Side-chain substitutions in a minibinder against epoxide hydrolase A

A largely nonpolar site built from strands and helices poses two chemical problems: exposed backbone groups need hydrogen-bond partners, and hydrophobic side chains need a complementary surface to cover them. The target here was such a site on the AB hydrolase-1 domain of Mycobacterium tuberculosis epoxide hydrolase A. All structures and binding effects described were computed, not measured.

Target sequence: PVVILAHGFPELAYSWRHQIPALADAGYHVLAPDQRGYGGSSRPEAIEAYDIHRLTADLVGLLDDVGAERAVWVGHDWGAVVVWNAPLLHADRVAAVAALSVPAL

Starting binder sequence: SRLVEATIESKYAEFDVLLNGDNIKSIVNGEDKDGNPTLTIYSKDGDDDDALTVTLEQDEEGLSEEEIWKKQLARIVDLLVKYDKRQ

Here is the predicted structure of the unmutated complex.
Amino acid sequence: PVVILAHGFPELAYSWRHQIPALADAGYHVLAPDQRGYGGSSRPEAIEAYDIHRLTADLVGLLDDVGAERAVWVGHDWGAVVVWNAPLLHADRVAAVAALSVPAL
Amino acid sequence: SRLVEATIESKYAEFDVLLNGDNIKSIVNGEDKDGNPTLTIYSKDGDDDDALTVTLEQDEEGLSEEEIWKKQLARIVDLLVKYDKRQ
């Protein structure tokens, strides 16, 4: 099973460093990429490039790259906002969502 | 497909969950005998004994709040992966 971990803006994939090993030890295939505008990911200049449509499409691209049809999408903080929109935009790629961000959600 | 939402809250964090599928009867909040919050997924096709449950352990000596809610998140993810495998 595939799990996407989306992290909060302006965080890096580093913020998930303790969660990735624990989920992998449980036997999940975990994808925890940098999102647009963070770390080594593409850095578009326009604010519209950070919009939800583009961020979720980037995550779908990772599913395509690994040959997975669907995933459990997991987000914290800004990542929670991103993953909460995924079933509206990419329902066929979302099995379930878990979002953690009390003030944002 | 059908989207079903639920929220589960511990001392340390609030988790919003969304399930995509046509086989969901209900999602129910509860507590275990120690007062830890639980979330249970009941399927339309299964007996109630086949329901999937997660418990969010709240009292962990030696762990920070962040370590605890991250463990709670991992347990929710395990529930959702089990749900996905049954689809």
């Amino acid at each position: 099973p595939v799990v996407i971990l989306a992290h909060g803006f302006p965080e890096l994939a580093y913020s998930w460093r303790h969660q990735i090993p624990a989920l992998a030890d449980a036997g999940y295939h975990v994808l925890a990429p940098d999102q647009r505008g963070y770390g080594g990911s593409s850095r578009p200049e326009a604010i519209e490039a950070y919009d939800i449509h583009r961020l979720t499409a980037d995550l779908v691209g990772l599913l395509d790259d690994v040959g997975a049809e669907r995933a459990v999408w997991v987000g914290h903080d800004w990542g929670a906002v991103v993953v909460w929109n995924a079933p509206l935009l990419h329902a066929d790629r979302v099995a379930a969502v878990a979002a953690l961000s009390v003030p944002a959600l | 497909s059908r989207l079903v939402e639920a929220t589960i809250e511990s001392k340390y964090a609030e988790f919003d969950v969304l399930l995509n599928g046509d086989n969901i009867k209900s999602i129910v909040n509860g507590e275990d005998k120690d007062g830890n919050p639980t979330l249970t997924i009941y399927s339309k096709d299964g007996d109630d004994d086949d329901a999937l449950t997660v418990t969010l352990e709240q009292d962990e000596e030696g762990l920070s709040e962040e370590e605890i809610w991250k463990k709670q998140l991992a347990r929710i993810v395990d529930l959702l992966v089990k749900y996905d495998k049954r689809q």

The 87-residue binder paired its second strand with the target strand carrying V97 and A99, and laid its first helix across target Q19, Y28 and V72. Each round made substitutions in the parent, meaning the best design up to that point, and was judged against it.

Under E14->I, predicted binding was slightly better. The glutamate, in the binder's second strand, had only grazed the target, whereas isoleucine formed a backbone hydrogen bond with target S101 and rested against P103. A beta-branched residue may have favored strand pairing here, although binder N20 lost its hydrogen bonds at the strand's other end. This variant became the parent.

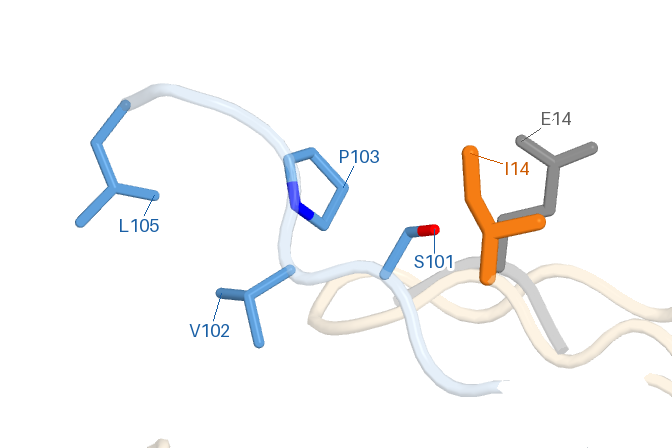
E14->I, with the old side chain in gray, the new one in orange and target S101, V102, P103 and L105 in blue. The close-ups each come from a single predicted structure, whose polar contacts are dashed; some don't hold up in repeat predictions, and the text doesn't count them.

The A13->N variant was predicted to lose affinity and was set aside. Both residues at this second-strand position made only marginal contact with target L100, S101 and P103, so the contacts did not explain the loss. Asparagine's low preference for strands may have contributed.

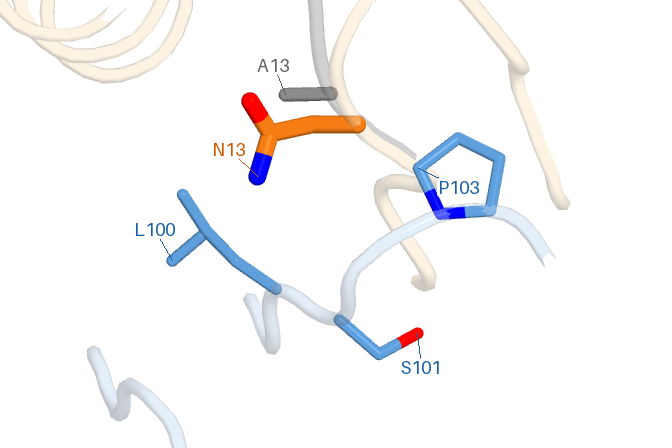
A13->N beside target L100, S101 and P103.

If D16->M + D78->Y were made, binding would probably be about the same. In the binder's second strand, methionine kept the backbone hydrogen bond to target A99 and the contact with W84, and added S101. In the helix, tyrosine exchanged a hydrogen bond to target Y28 for contacts with I20, A22 and L23. The binder shifted, gaining and losing contacts elsewhere, and the parent was retained.

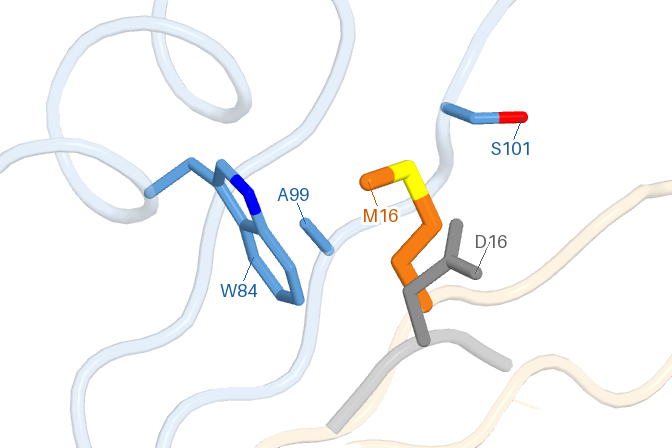
D16->M with target W84, A99 and S101.

Under E65->L, modelled binding was essentially unaffected. Leucine in the binder's helix settled against target L105, which the glutamate had scarcely reached, but contacts with target W16 and V3 were lost farther along the helix. The substitution was not kept.

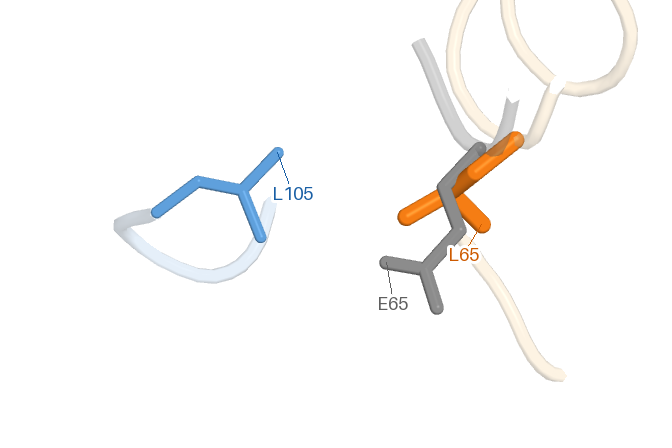
E65->L next to target L105.

The L3->F + V17->M variant was expected to keep about the parent's affinity and did not replace it. Phenylalanine in the binder's first strand added target V94 to the existing P87 contact, while methionine in the second strand drew away from target A98. The effects may have cancelled, or both may have been small.

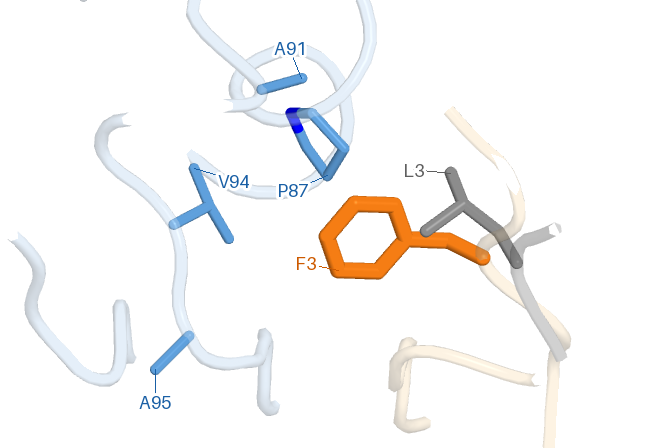
L3->F near target P87, A91, V94 and A95.

If V81->K were made, binding would probably be severely compromised. The valine, late in the binder's helix, had nestled against target P1 and Y28. With lysine the binder could not be placed reliably, so no new contacts could be assigned. The likely cause was a long, charged side chain facing a nonpolar patch, and the valine was retained.

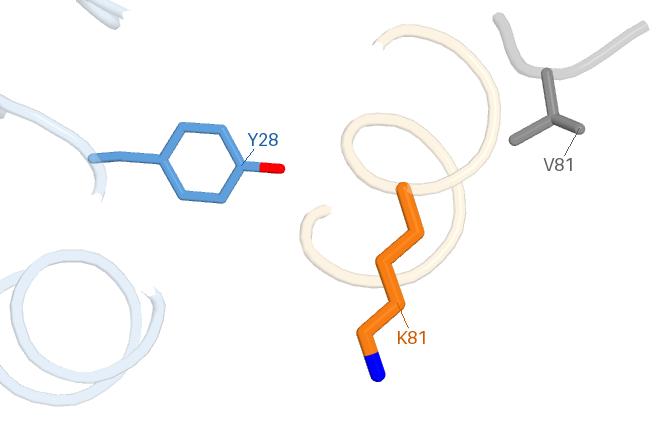
V81->K near target Y28, with the parent laid onto the new pose.

Under E5->M, computed binding was little changed, and the parent stood. Both side chains lay against target W84 from the binder's first strand, so a more hydrophobic partner for the indole ring offered no evident advantage. Elsewhere, binder K70 came close to target R17, another positive charge.

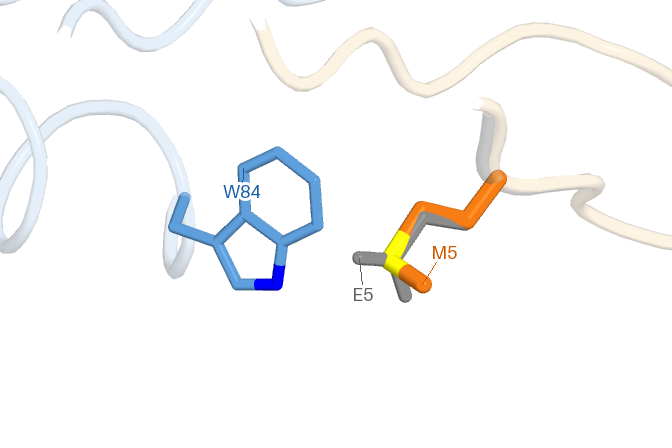
E5->M alongside target W84.

The D78->F variant lost predicted affinity and was dropped. The aspartate in the binder's helix had hydrogen-bonded to target Y28, whereas phenylalanine could only lean against it, and binder V77 lost contact with target L23. The missing hydrogen bond may have mattered, although the earlier tyrosine variant had tolerated its loss, perhaps helped by the shifted pose or the accompanying substitution.

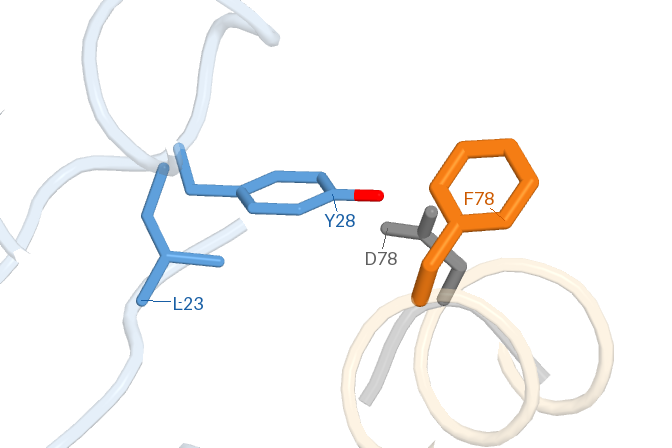
D78->F with target L23 and Y28.

If I14->T + V17->L were made, binding would probably be much as before. In the binder's second strand, threonine lost the contact with target P103 but preserved the backbone hydrogen bond to S101, and leucine met target A98 as valine had. Since threonine is also beta-branched, strand pairing appeared to matter more than hydrophobicity at binder position 14. Neither substitution was kept.

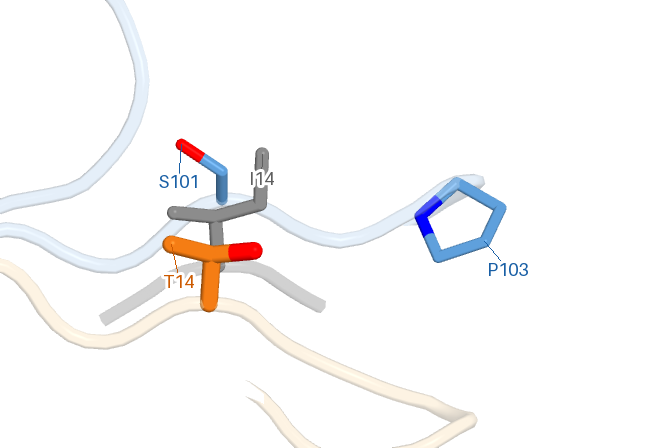
I14->T beside target S101 and P103.

Under Y12->W + D84->E, predicted binding was slightly worse, and the pair was discarded. Tryptophan in a binder loop, like the tyrosine, only brushed target V102 and P103. In the helix, glutamate still touched target A95 but lost the aspartate's salt bridge to R70, despite having the same charge. The small penalty could not be assigned to either substitution.

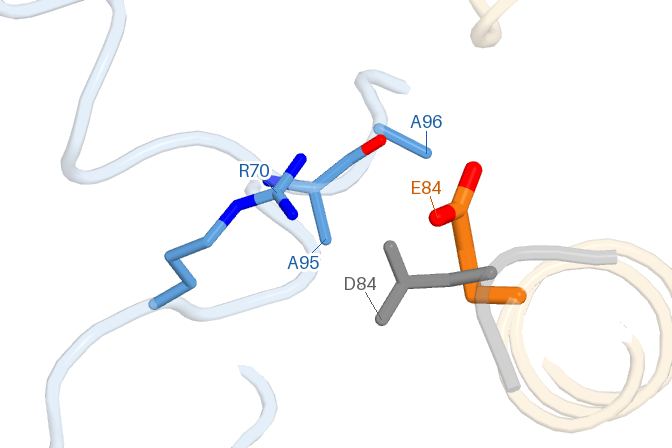
D84->E near target R70, A95 and A96.

The L3->W + K70->A variant was predicted to gain affinity and became the parent. Tryptophan in the binder's first strand covered target V94 as well as P87. Alanine in the helix kept the contact with target Q19 while removing a positive charge that could approach target R17. Broader nonpolar coverage and reduced repulsion were both plausible causes, but neither was isolated, and phenylalanine had reached V94 in a variant that showed no gain.

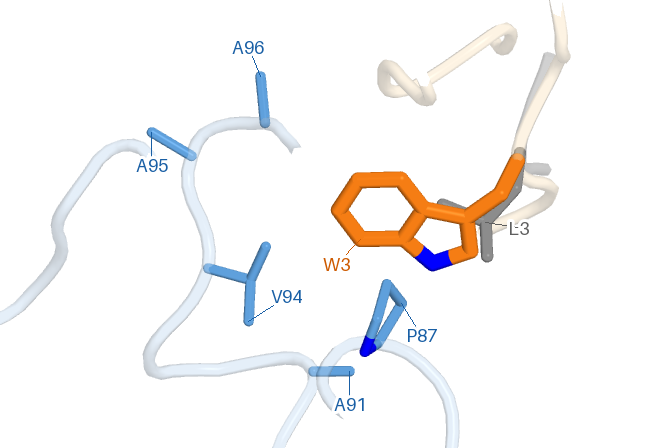
L3->W with target P87, A91, V94, A95 and A96.

If I14->T + V17->L were made in this new parent, binding would probably again be unchanged. The backbone hydrogen bond to target S101 and the contact with A98 both persisted. Extra contacts elsewhere, including binder W3 with target A91, brought no clear benefit, and the pair was not carried forward.

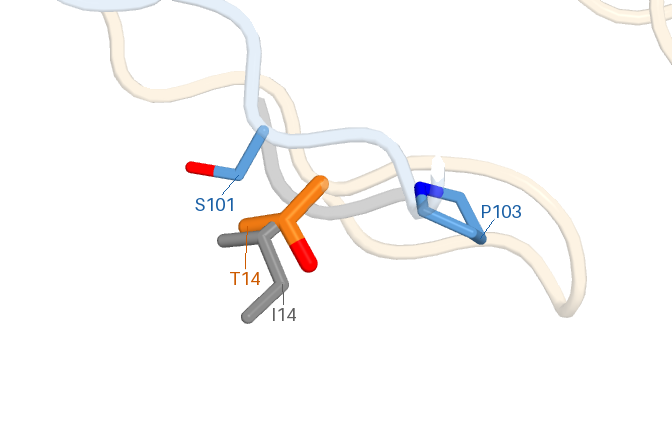
I14->T shown with target S101 and P103.

Under W69->I + A74->V, modelled binding was slightly better, and both helix substitutions entered the parent. Isoleucine maintained the tryptophan's contacts with target L100 and V102 using less bulk. Valine engaged target A22 and L23, where alanine had only skimmed L23. A closer fit against this nonpolar part of the target helix may have helped, though the two substitutions were not tested separately.

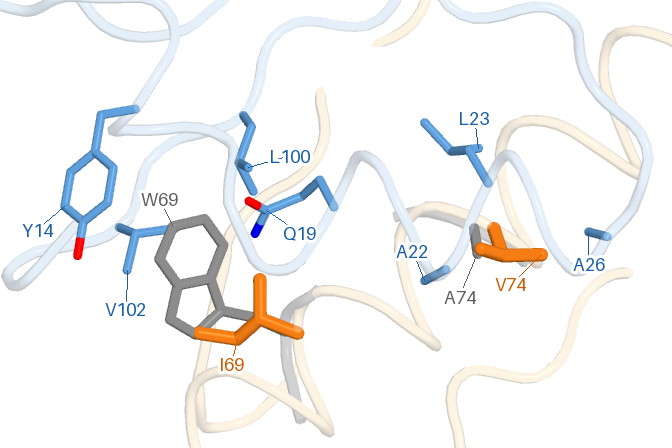
W69->I + A74->V among target residues including Q19, A22, L23, L100 and V102.

The D16->Y + D84->N variant kept roughly the same computed affinity and was not adopted. Tyrosine in the binder's second strand retained the contact with target W84 and the backbone hydrogen bond to A99, and now also lay against A99. Asparagine in the helix exchanged the salt bridge with target R70 for a hydrogen bond to the A95 backbone, suggesting that the charge pair was replaceable.

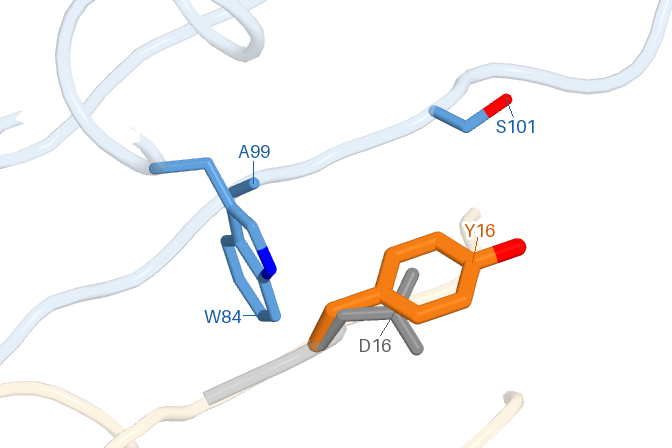
D16->Y beside target W84, A99 and S101.

If V17->L + E57->P were made, binding would probably be unaltered. Leucine in the binder's second strand again took over valine's contact with target A98. Binder position 57 lay in a loop, where neither glutamate nor proline touched the target consistently. The parent was retained.

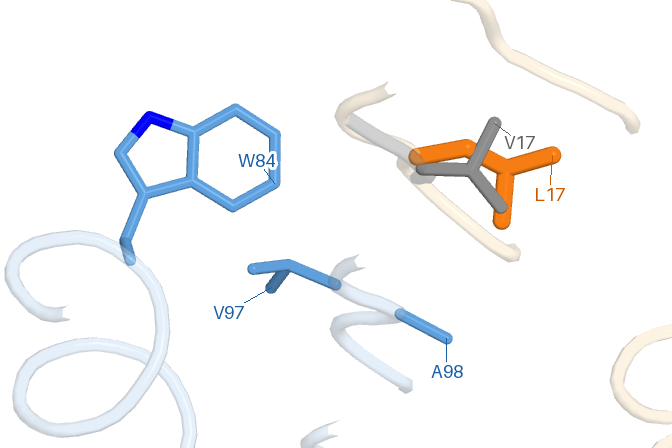
V17->L near target W84, V97 and A98.

Under V77->I + V81->M, predicted binding was about the same, and both valines stayed in the binder's helix. Isoleucine preserved the contacts with target L23 and Y28, while methionine preserved those with P1 and Y28 and extended to V72. Tolerance of methionine suggested that lysine's charge, more than its length, had been the problem at binder position 81.

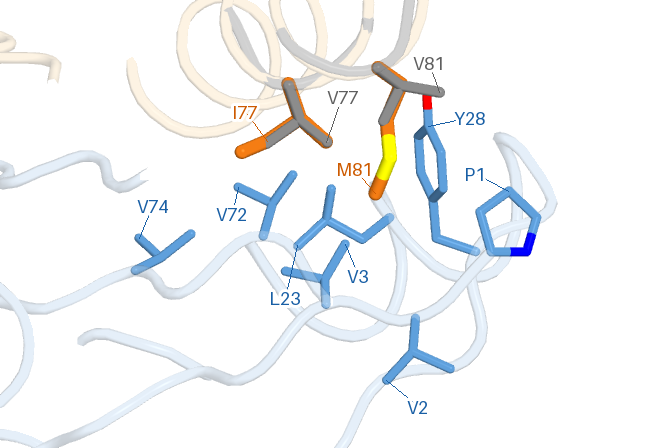
V77->I + V81->M among target residues including P1, V3, L23, Y28 and V72.

The D84->Y variant was expected to retain its affinity and did not displace the parent. Near the end of the binder's helix, tyrosine replaced the salt bridge to target R70 with a hydrogen bond and close packing, while still touching target A95. This single substitution supported the inference that a negative charge was not required there.

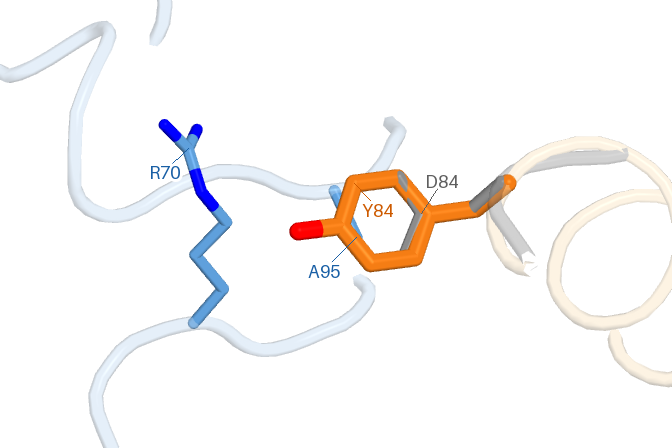
D84->Y with target R70 and A95.

If F15->W + V81->M were made, binding would probably remain at the parent's level. Tryptophan in the binder's second strand met target L100 just as phenylalanine had, and methionine in the helix again added target V72 to P1 and Y28. The smaller residues apparently sufficed, and they were kept.

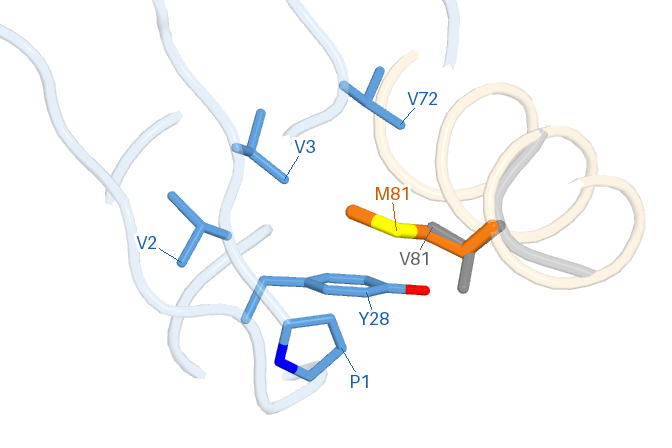
V81->M beside target P1, V2, V3, Y28 and V72.

The best design carried L3->W + E14->I + W69->I + K70->A + A74->V and was predicted to bind far better than the starting design, with a confidently modelled interface.

Final binder sequence: SRWVEATIESKYAIFDVLLNGDNIKSIVNGEDKDGNPTLTIYSKDGDDDDALTVTLEQDEEGLSEEEIIAKQLVRIVDLLVKYDKRQ

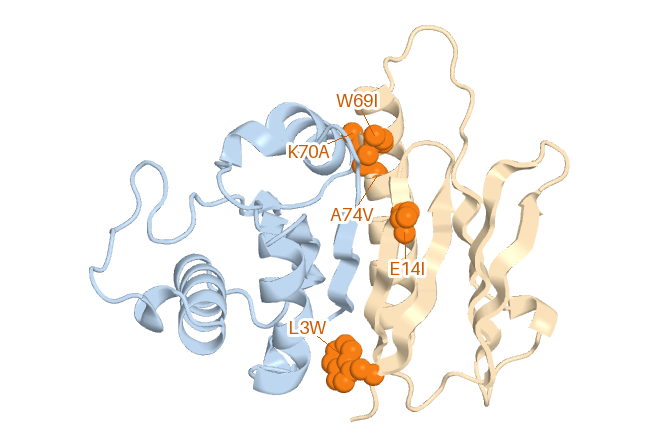
The whole final complex, with the target in pale blue, the binder in pale orange and the side chains that differ from the start as orange spheres.

The predictions favored a binder that paired one strand with the target and covered the neighboring nonpolar surface with a helix. Binder positions 14, 16 and 18 supplied backbone hydrogen bonds to target S101, A99 and V97. Position 14 did better with beta-branched isoleucine or threonine than with glutamate, while position 16 accepted varied side chains. Nonpolar residues at binder positions 15, 17 and 18 met target L100, A98 and W84, and tryptophan at position 3 covered target P87 and V94.

Along the binder's helix, the favored face was aliphatic: I69, A70, L73, V74, V77, L80 and V81, with A70 supported only together with W3, and I69 only together with V74. Aspartate suited binder position 78 as a hydrogen-bond partner for target Y28, and position 84 accepted aspartate, asparagine or tyrosine. The predictions argued most strongly against lysine at binder position 81, and also against phenylalanine at 78 and asparagine at 13. Enlarging a side chain that already made nonpolar contact seldom improved predicted binding.